The target was the mRNA interferase RelE/StbE from Bacillota, a member of a family of bacterial toxins that cleave mRNA. Its site comprised a strand near the N terminus and the helices that follow it. The binder was a 123-residue nanobody.

Target sequence: MKKTHKIIIEKKAAKFLASQPPEQQKRLARAISQLPEGNVIPLKGYKSLYRLRVGDYRIIFTIKENELLILVLSIGNRGDVYKKL

Starting nanobody: QVQLQESGGGLVQAGGSLRVSCAASGRTSSEYAVAWFRQAPGKEREFLAAMGAGNITYYGDSVRGRFTISRDYAKNSVDLQLDGLRPEDTAVYYCAATGPYHFGYRDDQYDYWGQGTQVTVSS

Backbone model:
């Protein structure tokens, strides 16, 4: 199935992305643009949360299938991204 | 290297809606990140919304839920739907572009700018 989801990055995640080195911004943006494809697993204990891994980065997102929408909630390094869950 | 043309501005009553469009000239293999800003007289330019590669979007705080950014493939444009307009939304609306993977929310992060389209909201 061809990807047709809208992808919205929440403010906190967008600020983190903008703060990364240019090459990492490119790497992360490319990976996010391909969601829900990629190194993705569901988060245990949460029904609608998923994690995409990109090297040492973790991207937390949810999928709203009724709206064909992916909402990127958080981006961080592996340990740090979980501190607010 | 990319030229941007805004359209769709005008006069609308408070509570009304308007759609502004940002058309990019030429088709290239490169995609651009496109953002909408606005500037009211005597105020600093304000970030509204952006759309980058893969249709990744993000919004400024003041317009979240009222404004919607989208891509119109038929017109080769990035549009901003303005709903629930208020007199304080009166401004010149600008589109801006940069490389597809370099997102920002400040005007100095964008390389190319259109000339702007006036949106006026009356009581």
């Amino acid at each position: 199935m061809k990807k047709t989801h809208k992808i919205i990055i929440e403010k906190k995640a967008a600020k983190f992305l903008a703060s990364q080195p240019p090459e990492q911004q490119k790497r992360l943006a490319r990976a996010i643009s391909q969601l829900p494809e990629g190194n993705v697993i569901p988060l245990k204990g949460y029904k609608s949360l998923y994690r995409l891994r990109v090297g040492d980065y973790r991207i937390i997102f949810t999928i709203k299938e009724n709206e064909l929408l992916i909402l990127v909630l958080s981006i961080g390094n592996r340990g740090d991204v979980y501190k607010k869950l | 290297q990319v030229q941007l043309q805004e359209s769709g501005g005008g006069l609308v009553q408070a509570g009304g809606s308007l759609r502004v469009s940002c058309a990019a000239s030429g088709r290239t293999s490169s995609e651009y990140a496109v953002a909408w800003f606005r500037q009211a007289p005597g105020k600093e330019r304000e970030f509204l919304a952006a759309m980058g590669a893969g249709n990744i979007t993000y919004y400024g705080d003041s317009v979240r839920g009222r404004f919607t950014i989208s891509r119109d493939y038929a017109k080769n444009s990035v549009d901003l739907q303005l709903d629930g307009l208020r007199p304080e939304d009166t401004a010149v609306y600008y589109c801006a572009a940069t490389g597809p993977y370099h997102f920002g929310y400040r005007d100095d992060q964008y390389d190319y700018w259109g000339q702007g389209t006036q949106v006026t909201v009356s009581s």

Numbering runs sequentially along each chain, not by an antibody scheme, and all substitutions were in the binder. The structures and outcomes here are predictions from a structural model, plausible but untested by experiment.

At the start, the binder's CDR2 lay along the target's strand at I7 to I9, while CDR3 met the helices around K15, L17, K26, A29 and R30. Framework residues D61 and R64 formed salt bridges with target K11 and E10, respectively. This design was the first running best.

## Variant 1: positions 53 and 54

The variant with A to T at position 53 and G to R at position 54 was a weaker predicted binder than the running best. Both original residues had grazed target S33, and G54 also target I7. The variant had no reliable pose, so crowding by the larger side chains was only a possible explanation.

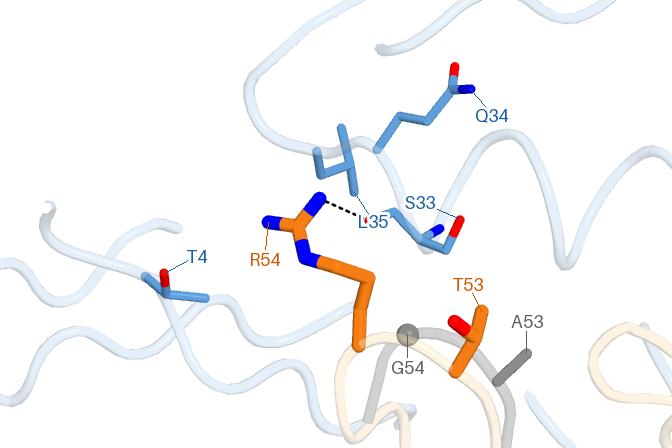
A to T at 53 and G to R at 54 near target T4, S33, Q34 and L35, with old side chains gray, new ones orange and target residues blue. Dashes in these pictures mark polar contacts in a single prediction; the description keeps to bonds found in a majority of the models.

## Variant 2: positions 56 and 101

For I to L at position 56 with Y to I at position 101, the predicted call was worse. I56 had nestled among target I7, I9, A29, I32 and S33, while Y101 lay against target K26 and A29 and hydrogen-bonded to R30. No dependable complex emerged. Both replacements were hydrophobic, suggesting that greasiness alone was not enough.

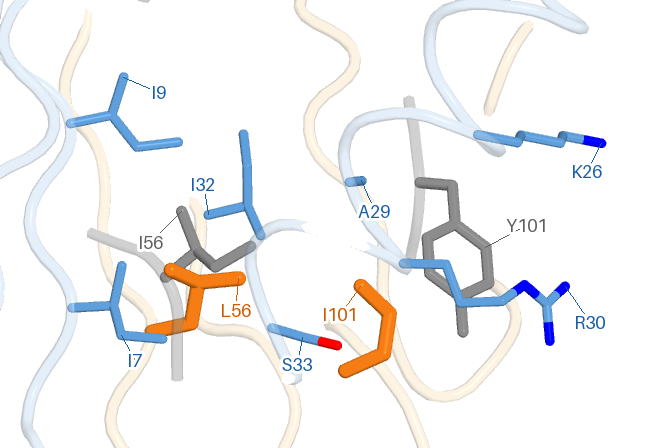
I to L at 56 and Y to I at 101, with target I7, I9, K26, A29, R30 and I32.

## Variant 3: positions 56 and 57

With I to H at position 56 and T to M at position 57, modelled binding was weaker than that of the running best. T57 had paired its backbone with target I7 and I9, as in a beta sheet. The new binding mode was uncertain, but a polar ring probably suited the largely hydrophobic surroundings of position 56 poorly.

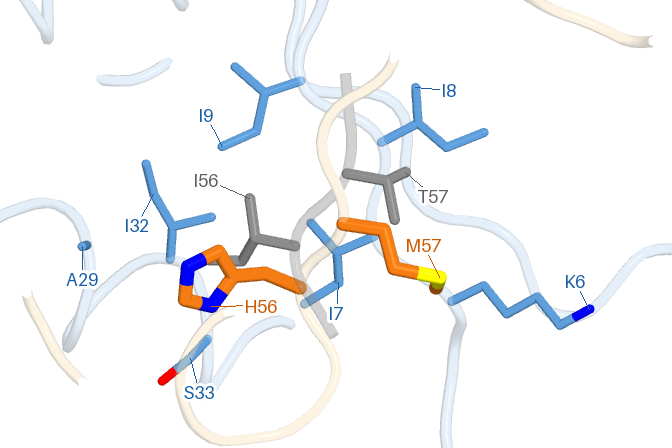
I to H at 56 and T to M at 57, with target K6 to I9, A29, I32 and S33.

## Variant 4: positions 55 and 105

The binder with N to G at position 55 and Y to W at position 105 roughly matched the running best in predicted binding. Position 55 only brushed target I7 either way. Y105 had rested on target K15, and the larger W105 also covered A14 and A18. That extra coverage brought no clear gain, and neither substitution was kept.

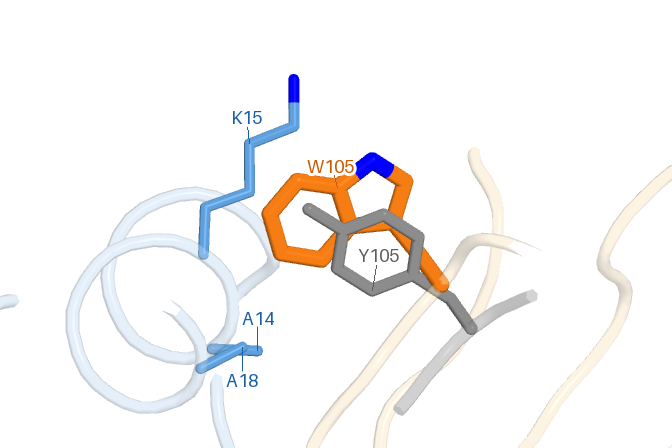
Y to W at 105, with target A14, K15 and A18.

## Variant 5: positions 101 and 103

With Y to R at position 101 and F to Y at position 103, the interface was predicted to bind worse. F103 had sat against target L17 and A29, and the variant could not be placed with confidence. Plausibly R101 was repelled by target K26 and R30, or the new hydroxyl at 103 was unwelcome on a nonpolar patch.

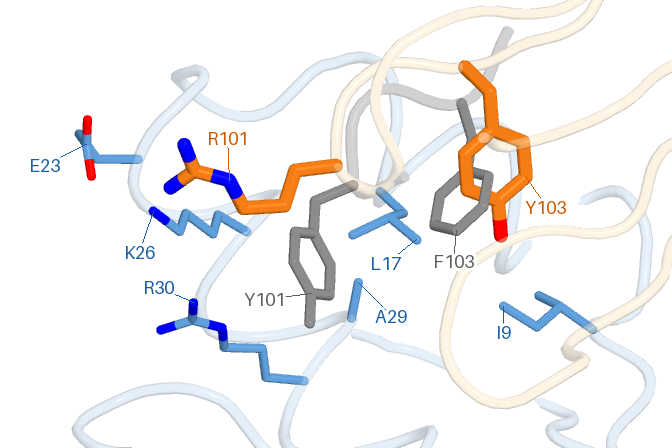
Y to R at 101 and F to Y at 103, overlaid on the earlier pose, with target L17, K26, A29 and R30.

## Variant 6: positions 101 and 105

Relative to the running best, Y to L at position 101 with Y to R at position 105 weakened the predicted association. The rings that had lain on target K26 and K15 were both gone, and no trustworthy pose remained. A positive charge beside target K15 may have added to the cost.

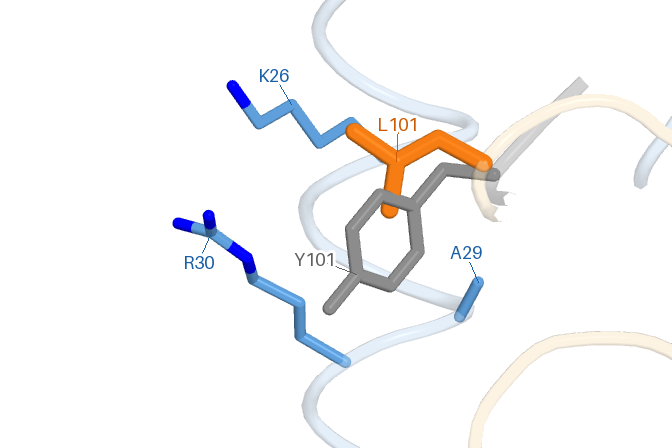
Y to L at 101, overlaid on the earlier pose, with target K26, A29 and R30.

## Variant 7: positions 57 and 101

The variant with T to I at position 57 and Y to F at position 101 was a stronger predicted binder. I57 gave up threonine's additional hydrogen bond to the target I7 backbone, but kept the strand pairing and added packing against target K6 and I8. F101 lay on target K26 and R30 without the former hydrogen bond. Isoleucine's beta-branched shape suits strands and may have helped, though the substitutions were not separated. Both entered the running best.

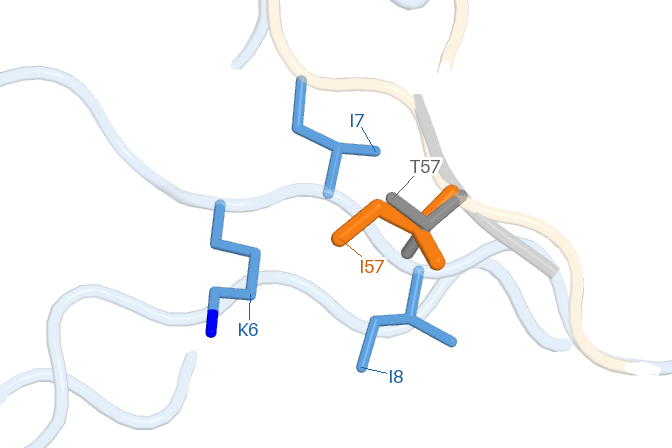
T to I at 57, with target K6, I7 and I8.

## Variant 8: positions 57 and 59

For I to L at position 57 with Y to H at position 59, the predicted call was far worse. I57 had gripped the target strand, whereas Y59 had no consistent target contact in the running best. With no credible pose for the variant, the contacts did not explain the size of the drop.

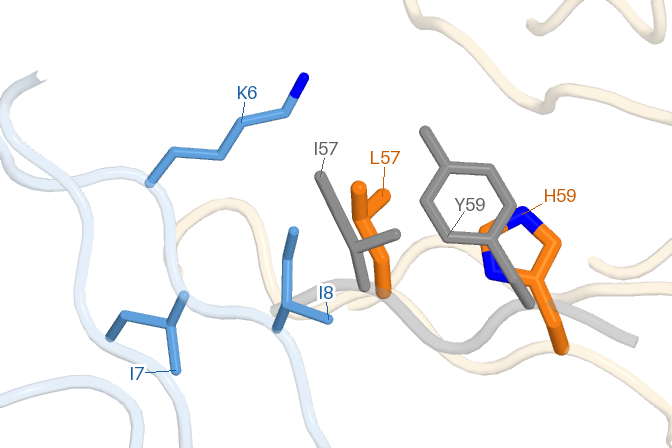
I to L at 57 and Y to H at 59, with target K6, I7 and I8.

## Variant 9: positions 56 and 105

With I to N at position 56 and Y to E at position 105, modelled binding was far weaker than that of the running best. The pose became uncertain. Polar residues had replaced both the side chain among the target's isoleucines and the ring on target K15 and A18. Any attraction between E105 and target K15 apparently could not compensate.

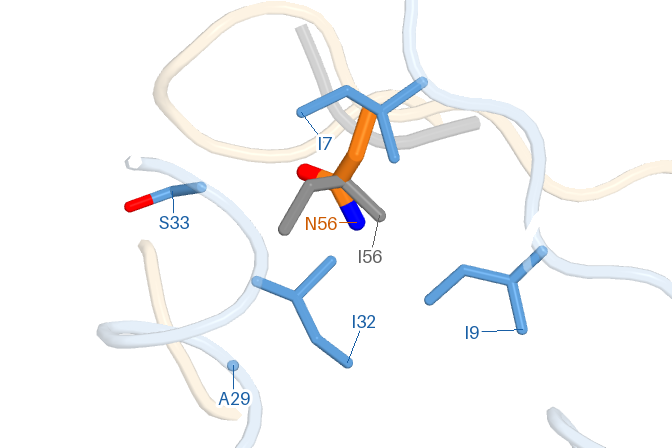
I to N at 56, overlaid on the earlier pose, with target I7, I9, A29, I32 and S33.

## Variant 10: positions 57 and 101

The binder with I to H at position 57 and F to L at position 101 was predicted to underperform the running best. H57 kept the backbone pairing and touched target K6 but lost I8, while L101 still met target K26 and R30. Binder I56 also slipped off target A29, so looser hydrophobic packing was a likely cause.

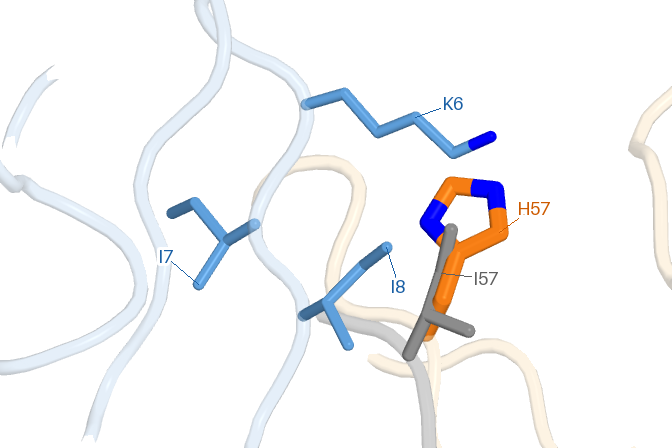
I to H at 57, with target K6, I7 and I8.

## Variant 11: positions 56 and 57

With I to L at both positions 56 and 57, the interface was computed to bind worse. L57 reproduced the contacts of I57. L56 retained target I7, I9 and A29 but lost I32 and S33. Since leucine and isoleucine are isomers, this pointed to shape, most visibly at 56.

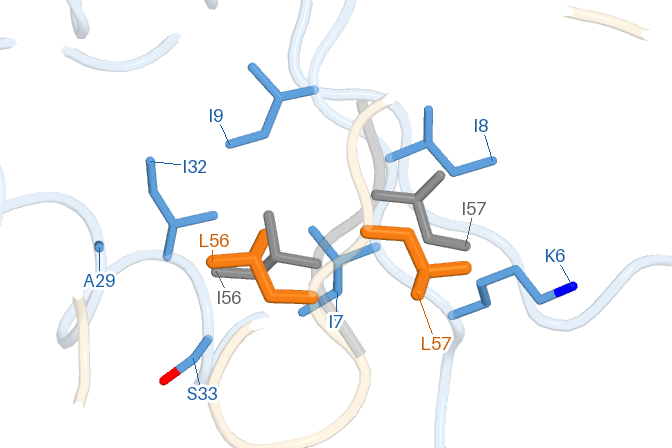
I to L at 56 and 57, with target K6 to I9, A29, I32 and S33.

## Variant 12: positions 58 and 103

Relative to the running best, Y to H at position 58 with F to N at position 103 greatly weakened the predicted association. Y58 had covered target A14, and F103 target A29. Smaller, more polar residues were probably poor partners for these methyl groups, though no reliable pose was available to show it.

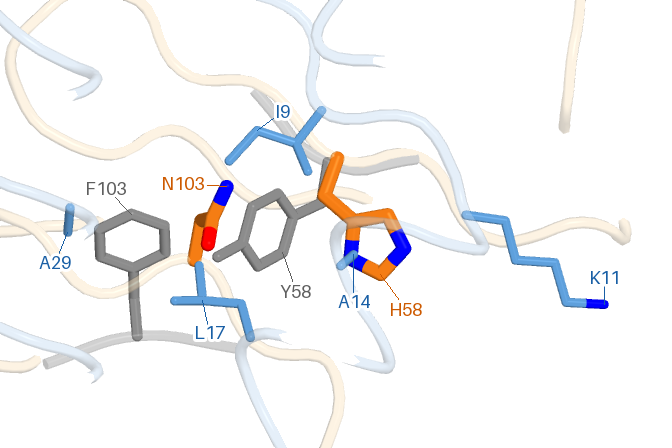
Y to H at 58 and F to N at 103, overlaid on the earlier pose, with target I9, A14, L17 and A29.

## Variant 13: positions 55 and 105

The variant with N to D at position 55 and Y to F at position 105 was a far stronger predicted binder. In the running best, N55 had a backbone hydrogen bond to target I7, which D55 merely grazed. The ring at 105 moved from target K15 and A18 to K11, A14 and K15. Phenylalanine may have fitted the lysines' hydrocarbon stems better, and aspartate may have complemented a basic target, but neither was tested alone. Both were carried forward.

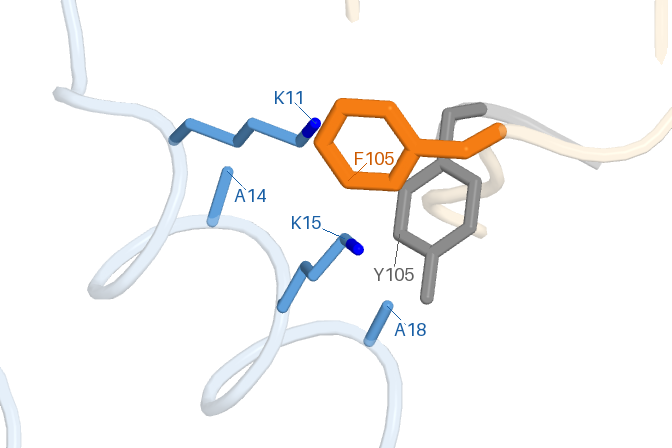
Y to F at 105, with target K11, A14, K15 and A18.

## Variant 14: positions 54 and 59

For G to D at position 54 with Y to F at position 59, the predicted call was far worse. G54 had skimmed target S33, and Y59 now rested on target I8. The variant lacked a convincing pose. Position 54 may have needed glycine's small size or flexibility, although the lost hydroxyl at 59 could also have mattered.

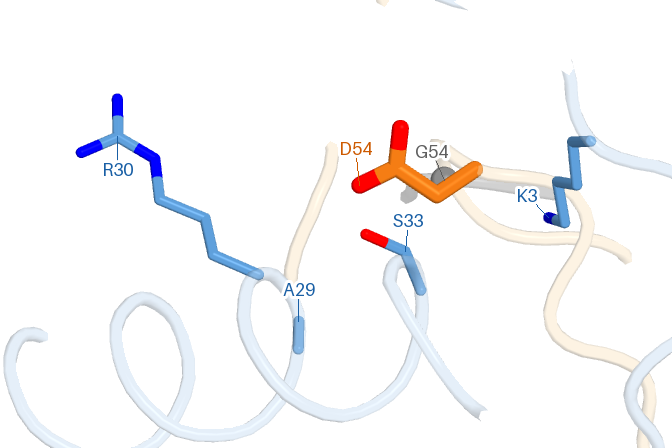
G to D at 54, overlaid on the earlier pose, with target K3, A29, R30 and S33.

## Variant 15: positions 101 and 103

With F to Y at position 101 and F to N at position 103, modelled binding was weaker than that of the running best. F103 had contacted target L17, A18 and A29, with a backbone hydrogen bond to Q25, whereas N103 only brushed A18 and Q25. Y101 traded target R30 for A29. Elsewhere, Y58 gained target I9 and I56 lost target S33. The missing ring at 103 was the likeliest cause.

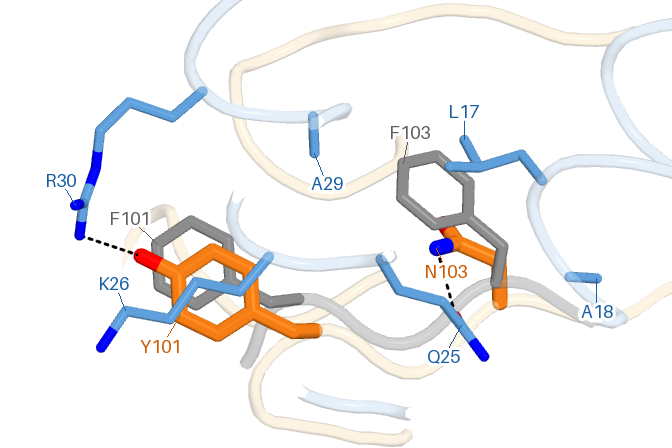
F to Y at 101 and F to N at 103, with target L17, A18, Q25, K26, A29 and R30.

## Variant 16: positions 57 and 101

The binder with I to F at position 57 and F to L at position 101 was expected to underperform the running best. F57 kept the strand pairing but exchanged packing on target K6 for I7, and L101 added target A29. New contacts appeared from D55 to target I7, D61 to target K15 and F103 to target I9, while I56 lost target A29 and F105 lost target K11. This reshuffling did not clearly explain the decline.

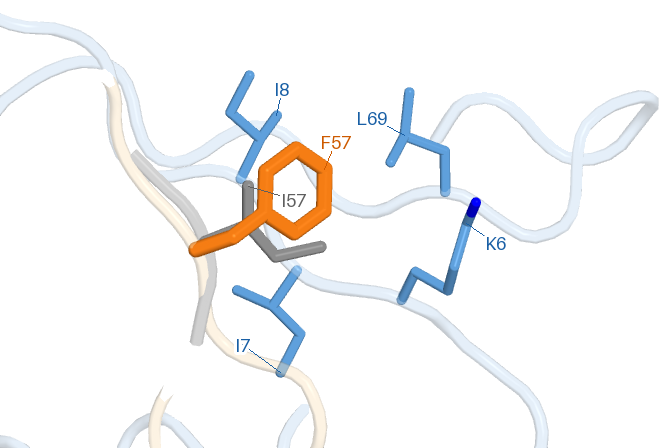
I to F at 57, with target K6, I7, I8 and L69.

## Variant 17: positions 33 and 101

With A to S at position 33 and F to Y at position 101, the interface was predicted to bind better. Binder position 33, in CDR1, made no lasting target contact before or after, so any effect was presumably indirect. Y101 added target A29 to K26 and R30, and F103 gained packing on target Q25. This fuller coverage of the helix may have helped, and both substitutions joined the running best.

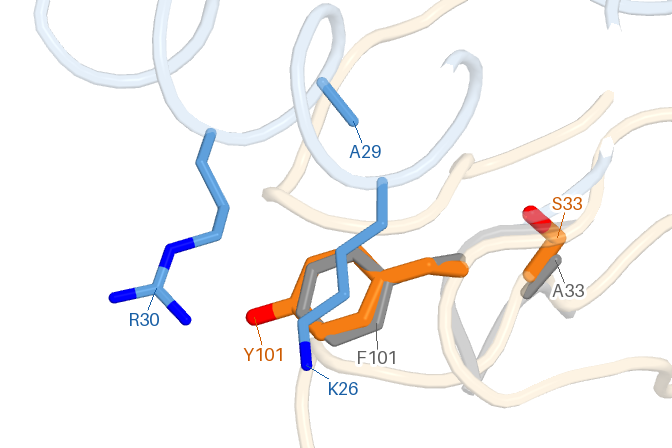
A to S at 33 and F to Y at 101, with target K26, A29 and R30.

## Variant 18: positions 54 and 57

Relative to the running best, G to R at position 54 with I to T at position 57 greatly weakened the predicted association. G54 had made a backbone hydrogen bond to target K3. R54 instead pressed on target S33 and brought its positive charge near target R30. T57 regained its additional hydrogen bond to target I7 but lost packing on K6 and I8, and F103 lost packing on target Q25. Repulsion and reduced packing probably both contributed.

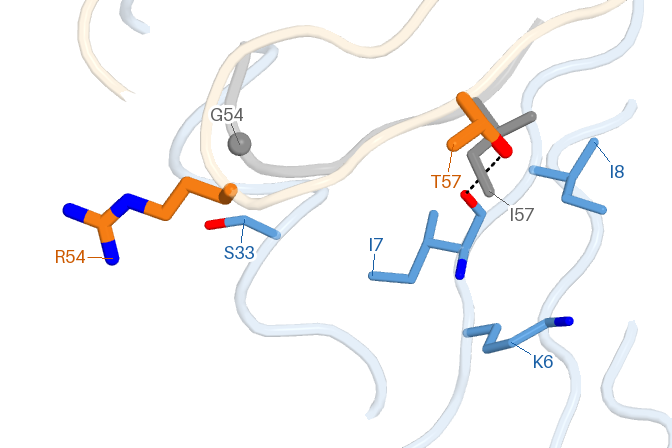
G to R at 54 and I to T at 57, with target K6, I7, I8 and S33.

## Variant 19: positions 101 and 105

The variant with Y to D at position 101 and F to Q at position 105 was a far weaker predicted binder. D101 kept target K26 but lost A29 and R30. Q105 scarcely reached target A14, leaving K11 and K15, and F103 again lost packing on target Q25. These basic patches seemed to favor broad rings over polar partners.

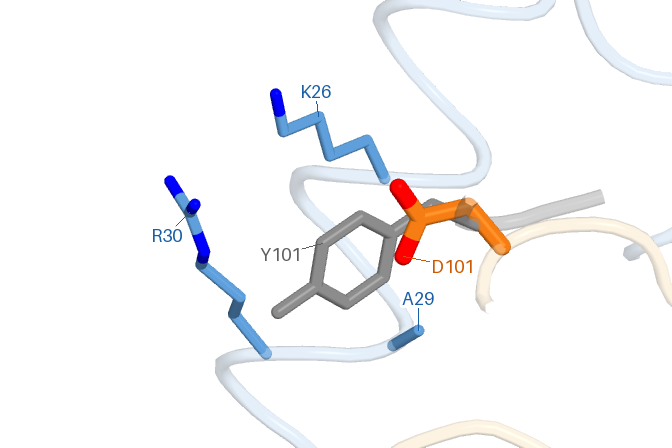
Y to D at 101, with target K26, A29 and R30.

## What the predictions favor

The overall best was variant 17, with a confidently modelled interface and far stronger predicted binding than the start. It carried A to S at position 33, N to D at 55, T to I at 57 and Y to F at 105, while position 101 had returned to Y.

Final nanobody: QVQLQESGGGLVQAGGSLRVSCAASGRTSSEYSVAWFRQAPGKEREFLAAMGAGDIIYYGDSVRGRFTISRDYAKNSVDLQLDGLRPEDTAVYYCAATGPYHFGFRDDQYDYWGQGTQVTVSS

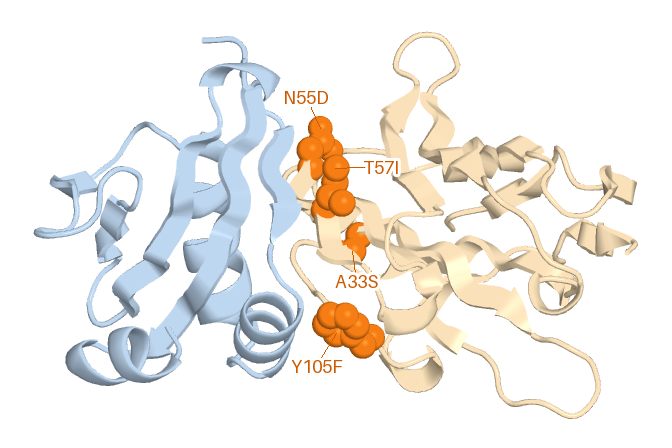
The whole final complex, with the target pale blue, the binder pale orange and side chains that differ from the start as orange spheres.

Substitutions always came in pairs, so individual preferences remain inferences. In CDR2, the predictions favored isoleucine at 56, against target I9, A29, I32 and S33, and at 57, packing on target K6 and I8 while its backbone paired with I7 and I9. They also favored keeping G54, Y58 over target A14, Y59, and the D61 salt bridge to target K11.

In CDR3 they favored aromatic rings: Y or F at 101 across target K26 and R30, F at 103 against target L17, A18, Q25 and A29, and F at 105 over target K11, A14 and K15. They argued against leucine in place of either isoleucine, a charged side chain at 54, polar residues at 56 or 103, and trading the CDR3 rings for charges, even opposite ones. Despite its many basic residues, the site appeared mainly to want well-shaped hydrophobic packing around a paired strand.